The target is a J517_1871 family lipoprotein from Shewanella algae, or possibly one domain of it. The site spans a hydrophobic helical stretch near its N-terminus and a surface of strands and loops bearing aromatic and charged side chains.

Target sequence: MMKKVLLLLLVVFSYGCKSPLDDILDNKFSLIKPTTPEREYVGVWTGSSGPYLLTINVNSNGYGYYCSSWNERNYLGKIKYYNKSIFFQDGTSIKLSINNNSVIGTDNYSKKDIYFVHDNELIEASPYCSKHIK

The starting design is a 63-residue minibinder: QLRRAEDGYSEEDYERMYEAGKRVLIRYFGYDDEDDEENIRLIMLVVRAFAVAPAFYAAALAQ

Computed backbone of the complex, before any changes:
Amino acid sequence: MMKKVLLLLLVVFSYGCKSPLDDILDNKFSLIKPTTPEREYVGVWTGSSGPYLLTINVNSNGYGYYCSSWNERNYLGKIKYYNKSIFFQDGTSIKLSINNNSVIGTDNYSKKDIYFVHDNELIEASPYCSKHIK
Amino acid sequence: QLRRAEDGYSEEDYERMYEAGKRVLIRYFGYDDEDDEENIRLIMLVVRAFAVAPAFYAAALAQ
């Protein structure tokens, strides 16, 4: 059976606009050498990204983990911090910035902001992510 | 209090995108209507693509 959906995704890939599929198919995550994050980015952060509730745990050595949830649809993975960006294990990334002691992520694909709250107690994280994020 | 940036899509829009992505996977890849983690991850990937590429989503709905 032909994989017509893959062909449609390849058309989107060829469109000339960045899509998350470009970075997923040519995933460079293993090549990222983490850098030391600014102190203000270290810790556990939870924010809304489109339909997803996203929790990231950024360690001081630039490694870490993430967990995303949407209506009991959950997944986990690794992150790496590099030069004010978080790279996700699936090959996608967000850019970080600081606003009034709050961390803001900017989705590199939709260009929409993720307003993170500091969440070391995992209160804002989903029930699944509170239990499973490393 | 979590704040969500406006992206022009409601929760219902995202749910419709998810169902459209699931239908595409079932119809064209022979996937069962199962809620296992791999199927969910693939559908959620398709939803991200739909959200940033409206023409791709429109084509999927026309199927």
């Amino acid at each position: 059976m032909m994989k017509k959906v893959l062909l449609l995704l390849l058309v989107v890939f060829s469109y000339g606009c960045k899509s998350p599929l470009d970075d997923i198919l040519d995933n460079k995550f293993s090549l990222i050498k983490p850098t030391t994050p600014e102190r203000e980015y270290v810790g556990v952060w939870t924010g809304s990204s489109g339909p997803y509730l996203l929790t990231i745990n950024v360690n001081s050595n630039g490694y870490g983990y993430y967990c995303s949830s949407w209506n009991e649809r959950n997944y986990l993975g690794k992150i790496k911090y590099y030069n004010k960006s978080i790279f996700f294990q699936d090959g996608t990334s967000i850019k970080l910035s600081i606003n009034n002691n709050s961390v803001i992520g900017t989705d590199n694909y939709s260009k929409k902001d993720i307003y993170f709250v500091h969440d070391n107690e995992l209160i804002e994280a989903s029930p699944y992510c509170s239990k499973h994020i490393k | 209090q979590l704040r969500r940036a406006e992206d022009g899509y409601s929760e219902e829009d995202y749910e419709r995108m998810y169902e459209a992505g699931k239908r595409v996977l079932i119809r064209y890849f022979g996937y069962d209507d199962e809620d296992d983690e791999e199927n969910i991850r693939l559908i959620m990937l398709v939803v991200r693509a739909f959200a940033v590429a409206p023409a791709f989503y429109a084509a999927a709905l026309a199927q």

All structures and outcomes here are model predictions, not experimental results. Each round is compared with the parent, the best design up to that point, and all substitutions are in the binder.

## Round 1: L2Y + E6A

L2Y + E6A is predicted to weaken binding. In the parent's N-terminal loop, Leu2 rests against target Thr46 and Val117, and the Glu6 backbone hydrogen-bonds to target Lys112. The variant cannot be placed reliably, so its contacts are unknown.

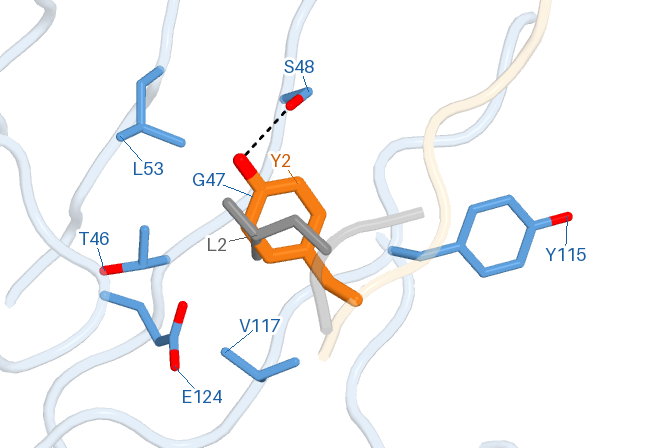
L2Y near target Thr46 and Val117, with the old side chain gray, the new one orange and target residues blue. Throughout, dashed lines are the polar contacts of just the one model drawn; only those that persist from model to model count as bonds in the text.

## Round 2: R27E + V52A

With R27E + V52A, predicted affinity rises, and the variant becomes the parent. Position 27 in helix 1 has no stable target contact in either form. In helix 2, Ala52 keeps valine's contacts with target Tyr109 and Ser110. Binder Arg48 leaves target Tyr52 for Tyr109 and the Ser93 backbone, and binder Ala49 reaches target Pro20. The smaller side chain may let the helix settle closer.

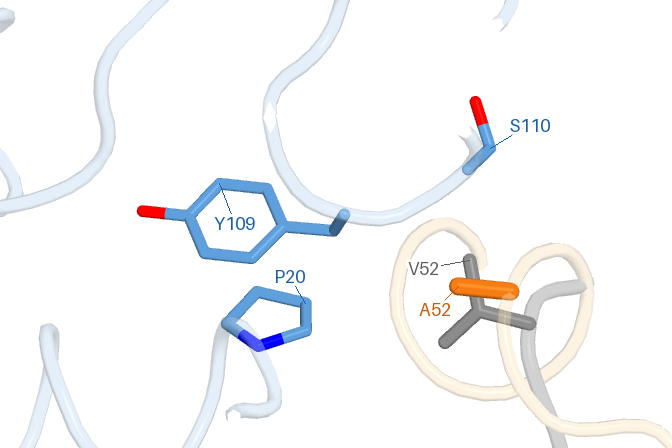
V52A with target Pro20, Tyr109 and Ser110.

## Round 3: A5H + E27Y

A5H + E27Y is inferior by the score. Loop residue Ala5 touches target Asp113, whereas His5 hydrogen-bonds to the target's Gly50 backbone. Binder Arg4 loses its own bond to that backbone and its contact with target Ser48, so histidine may simply displace a neighbor. Tyr27 makes no lasting contact.

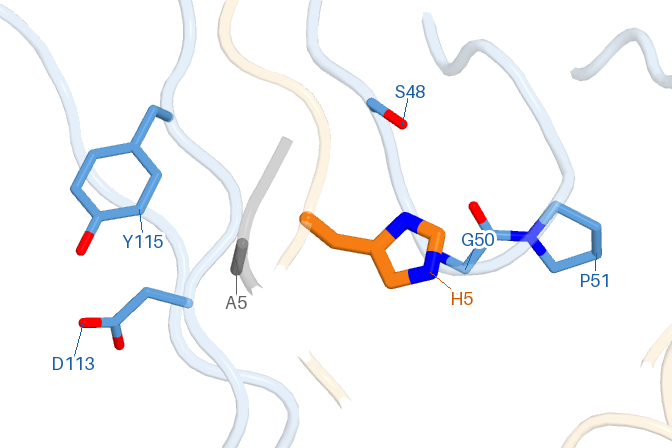
A5H with target Ser48, Gly50 and Asp113.

## Round 4: R3M + D7Y

R3M + D7Y is predicted to be severely damaging, and no dependable pose emerges. The parent's Arg3 lies against target Tyr115 and its Asp7 against target Lys112. Arginine suits an aromatic ring and aspartate complements lysine, so losing either charge could matter.

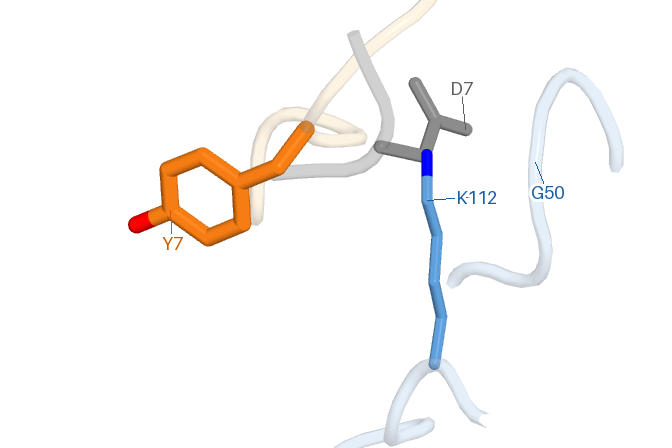
D7Y with target Gly50 and Lys112.

## Round 5: A52T + F56R

Predicted affinity falls sharply with A52T + F56R. Thr52 still meets target Tyr109 and Ser110. In helix 3, Phe56 lies among target Val11, Tyr15 and Leu21, while Arg56 contacts Val11 and Ser14 and bonds to the Val11 backbone. The pose shifts, undoing the Ser93 and Pro20 contacts from round 2. A charge probably suits this greasy patch poorly, though threonine's bulk may contribute.

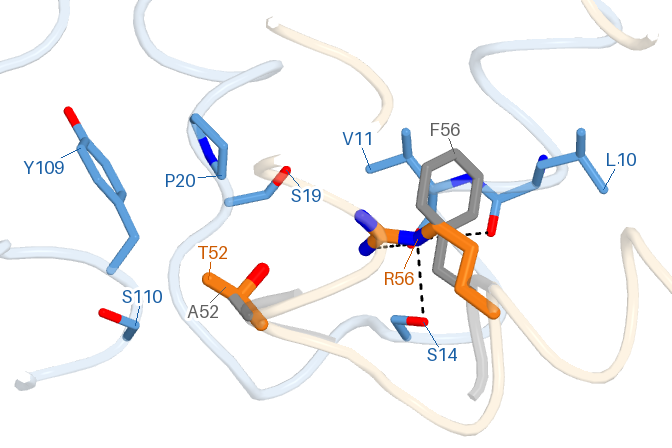
F56R and A52T with target Val11, Ser14, Tyr109 and Ser110.

## Round 6: E11M + L45V

E11M + L45V is predicted to be tolerated, with no clear change, and the parent stays. In helix 1, Met11 replaces a hydrogen bond to target Trp70 with nonpolar contact to Trp70 and Pro51. In helix 2, Val45 keeps target Ile24 and exchanges Asp90 for Pro20. Gains and losses may cancel.

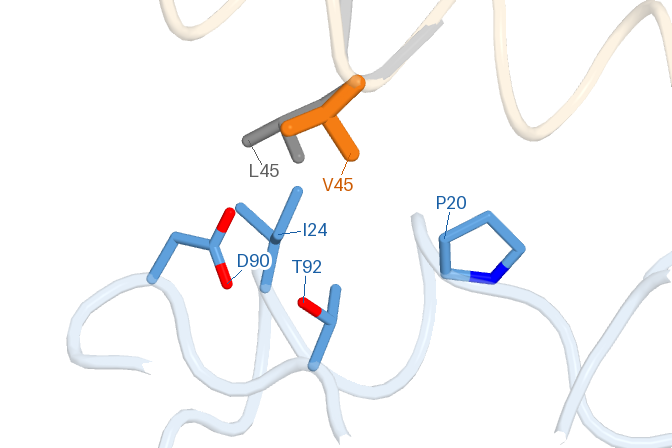
L45V with target Pro20, Ile24 and Asp90.

## Round 7: V46I + F56L

V46I + F56L is predicted to be advantageous and is carried forward. Val46 only grazes target Leu21, and Ile46 has no consistent partner. Leu56 gives up phenylalanine's contacts for target Leu8, while binder Val47 gains target Trp70. Leucine may fit the hydrophobic helix better, but the contacts do not clearly explain the gain.

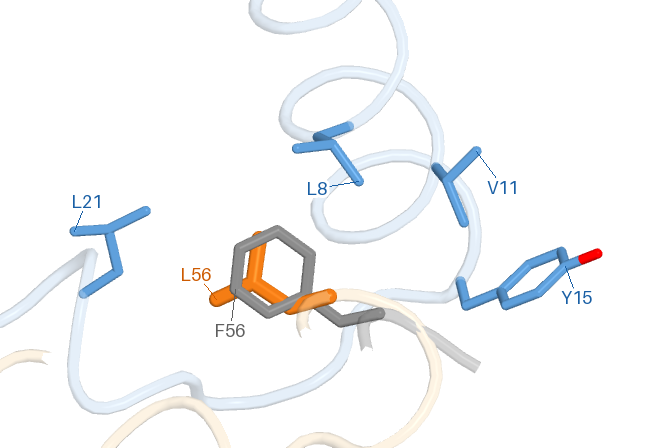
F56L with target Leu8, Val11, Tyr15 and Leu21.

## Round 8: M44H + L45Q

M44H + L45Q is predicted to weaken binding greatly, and the model finds no trustworthy placement. In the parent's helix 2, Met44 nestles among target Tyr52, Trp70, Arg73 and Tyr75, and Leu45 touches target Ile24 and Asp90. A rigid histidine ring may not fit where flexible methionine does.

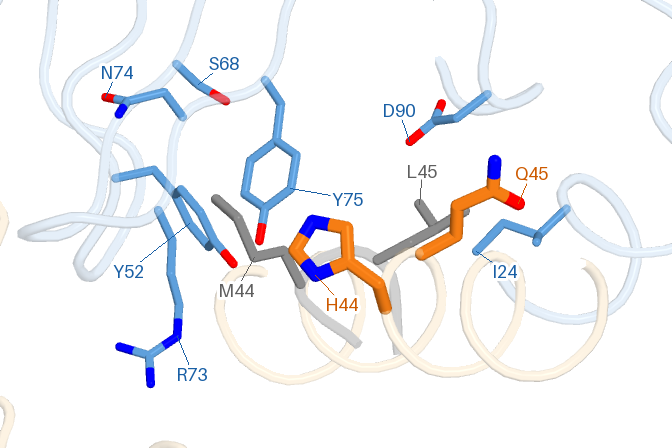
M44H and L45Q with target Ile24, Tyr52, Arg73, Tyr75 and Asp90.

## Round 9: E6D + R41Y

E6D + R41Y is far inferior by the score. Asp6 only brushes target Lys112, losing the backbone hydrogen bond. In helix 2, Tyr41 keeps arginine's contact with target Tyr75 and adds Asp90, but binder Met44 loses Tyr75. A looser loop or the loss of positive charge near Asp90 could be responsible.

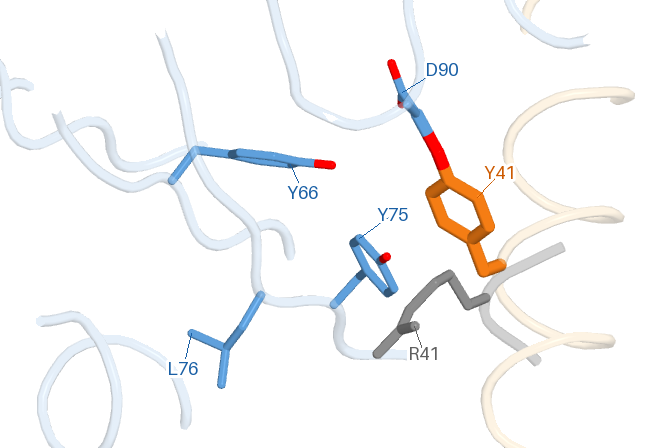
R41Y with target Tyr66, Tyr75, Leu76 and Asp90.

## Round 10: L45Q + A53N

L45Q + A53N is predicted to strengthen binding and gives the new parent. Gln45 retains target Ile24, drops Asp90 and hydrogen-bonds to Tyr75, which suggests that an amide suits this partly polar spot. Binder Glu37 also engages target Tyr75 and the Leu76 backbone. Loop residue Asn53 skims target Val12 and Tyr15, where alanine had no regular contact. Since glutamine is accepted here, histidine is the likelier problem in round 8.

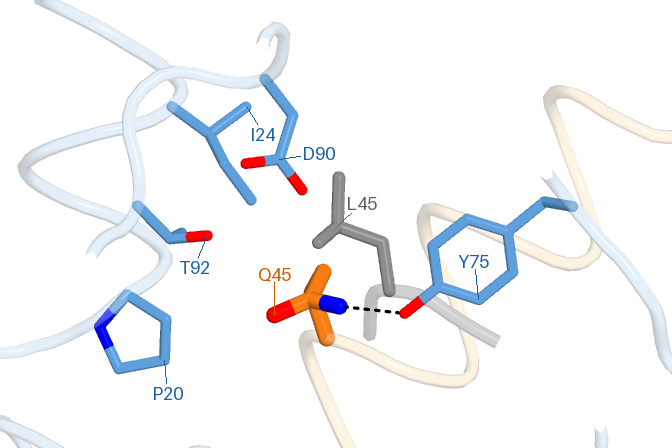
L45Q with target Ile24, Tyr75 and Asp90.

## Round 11: E11D + R48K

Predicted affinity falls with E11D + R48K. The shorter Asp11 loses the hydrogen bond to target Trp70. Arg48, in helix 2, forms a salt bridge with target Asp107, bonds to Thr92 and the Ser93 backbone, and touches Pro20 and Tyr109. Lys48 only lies against target Tyr52. Charge alone apparently cannot replace arginine's branched set of hydrogen-bond donors, although Asp11 may share the cost.

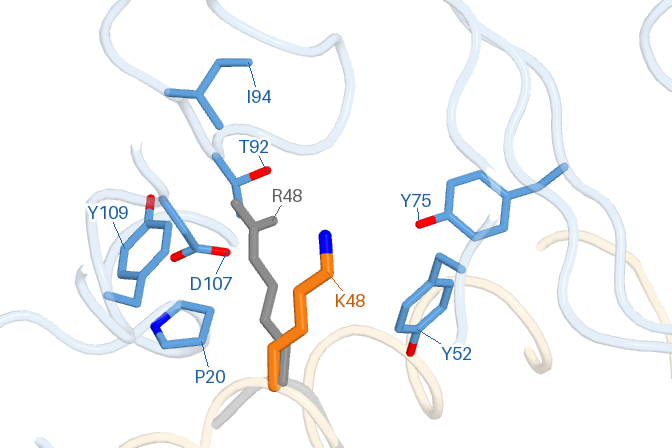
R48K with target Tyr52, Thr92, Asp107 and Tyr109.

## Round 12: E6I + R48L

E6I + R48L is predicted to be highly damaging, leaving the pose uncertain. Leucine cannot supply Arg48's salt bridge or side-chain hydrogen bonds, and isoleucine removes an acid near target Lys112. The two effects cannot be separated.

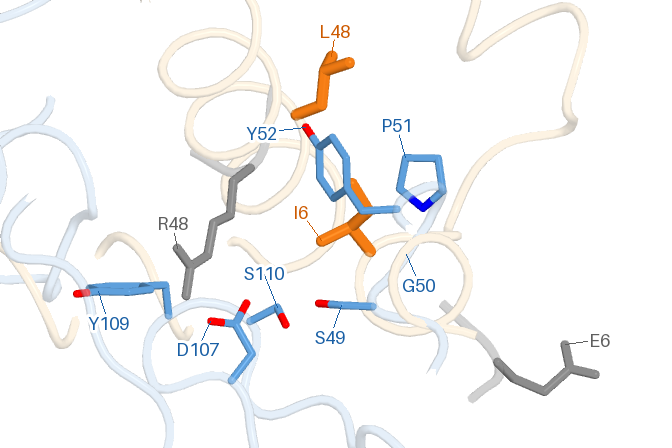
R48L and E6I, overlaid on the parent's pose, with target Gly50, Tyr52, Asp107 and Tyr109.

## Round 13: A55E + L56F

A55E + L56F lowers predicted affinity steeply. In helix 3, Ala55 lightly touches target Tyr15, while Glu55 finds no stable partner. Phe56 keeps target Val12 and trades Leu8 for Leu9. Phenylalanine was present in earlier parents, so an unpaired charge beside the hydrophobic helix may account for much of the drop.

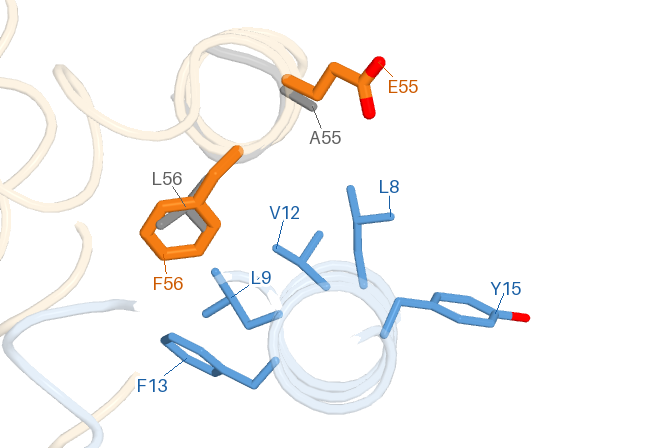
L56F and A55E with target Leu8, Leu9, Val12 and Tyr15.

## Round 14: E15V + Q45E

E15V + Q45E is predicted to weaken binding severely, with no reliable pose. Glu15 in helix 1 lies against target Trp70, hydrogen-bonds to Asn71 and pairs with Arg73, and valine can make neither polar link. Glu45 would also put a negative charge near target Asp90.

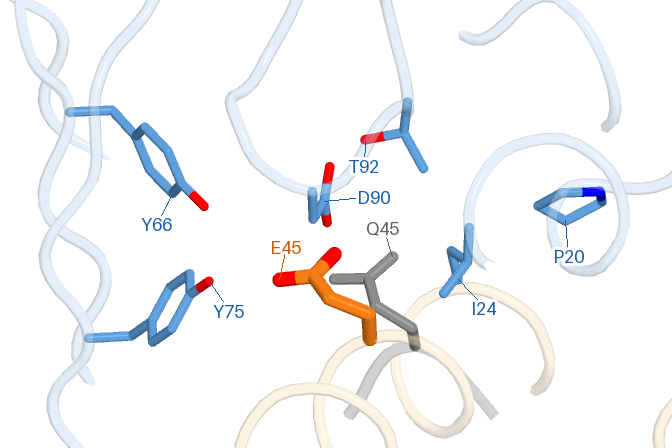
Q45E with target Ile24, Tyr75 and Asp90.

## Round 15: M44S + A59L

M44S + A59L is superior by the score and becomes the parent. Ser44 loses target Trp70 but keeps Tyr52 and Tyr75, and its side chain now supplies the hydrogen bond to Tyr52 that the backbone made before. In helix 3, Ala59 grazes target Leu8, whereas Leu59 sits against Leu9, joined by binder Leu56. Both a compact hydroxyl and added hydrophobic contact could help.

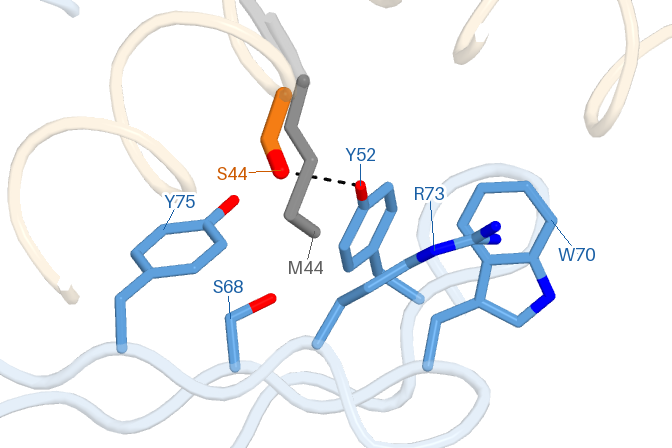
M44S with target Tyr52, Trp70 and Tyr75.

## Round 16: E11Y + Y14M

E11Y + Y14M is predicted to be strongly damaging, and the variant has no credible placement. The parent's Glu11 hydrogen-bonds to target Trp70 and Asn71, and its Tyr14 rests on target Pro51 and Trp70. Methionine at 11 was tolerated in round 6, so tyrosine's bulk there or the lost ring at 14 may matter more than the lost charge.

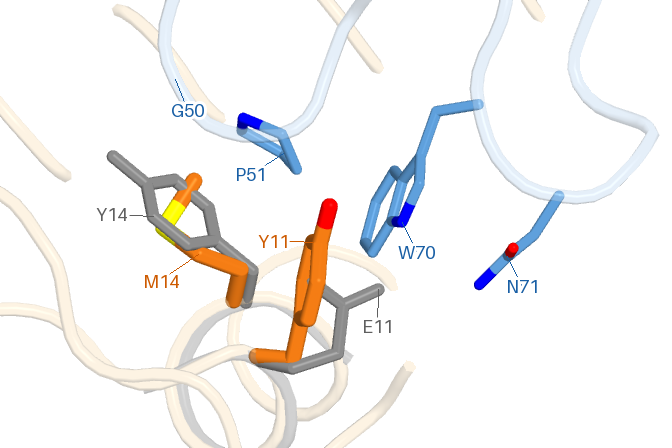
E11Y and Y14M, overlaid on the parent's pose, with target Pro51, Trp70 and Asn71.

## Round 17: L2E + E6D

Predicted affinity declines with L2E + E6D. Leu2 contacts target Val117 and Glu124, but Glu2, perhaps repelled by the latter, only brushes target Ser48. Asp6 loses target Lys112. Binder Arg3 releases target Tyr115 and Arg4 loses its bond to target Gly50, suggesting that the whole loop loosens.

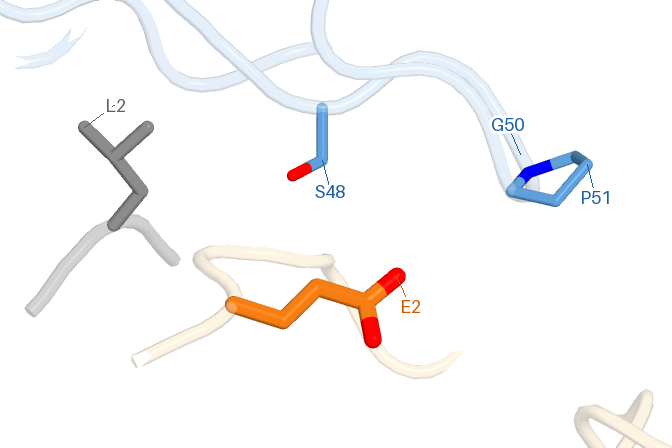
L2E, with the parent overlaid on the variant's pose, beside target Ser48, Gly50 and Pro51.

## The final design

The best design is the round 15 variant, carrying R27E + M44S + L45Q + V46I + V52A + A53N + F56L + A59L. It is far superior to the start by the score, and its interface is predicted with confidence.

Final sequence: QLRRAEDGYSEEDYERMYEAGKRVLIEYFGYDDEDDEENIRLISQIVRAFAANPALYALALAQ

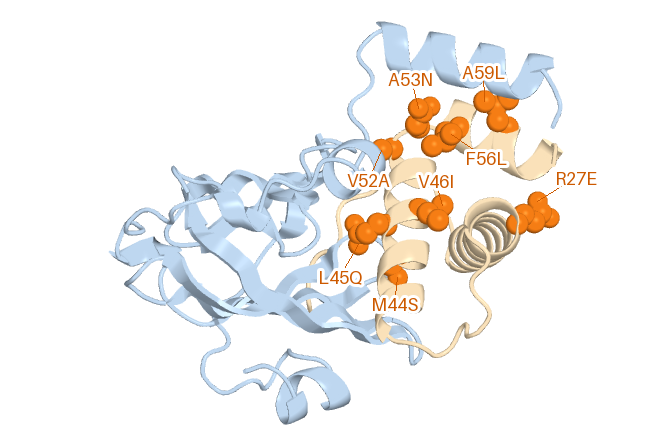
The final complex, with the target pale blue, the binder pale orange and side chains that differ from the start as orange spheres.

## What the target wants

Substitutions were always paired, so preferences at single positions are inferences. In binder helix 2, the predictions favor arginine at 48 for target Asp107, Thr92 and Ser93, and arginine at 41 near target Tyr75 and Asp90. They also favor serine at 44 and glutamine at 45, bonding to target Tyr52 and Tyr75 respectively, and a small residue at 52 against target Tyr109.

In helix 1, Glu11, Tyr14 and Glu15 are favored around target Trp70, with Glu15 pairing with target Arg73. In helix 3, leucines at 56 and 59 suit the target's hydrophobic helix. The N-terminal loop fares best unchanged, and every variant that replaces Glu6 is inferior.

The predictions argue against charges at binder positions 55 and 56, acids at 2 or 45 near the target's own acids, rings at 11 or 44, and replacing Arg48, even with lysine.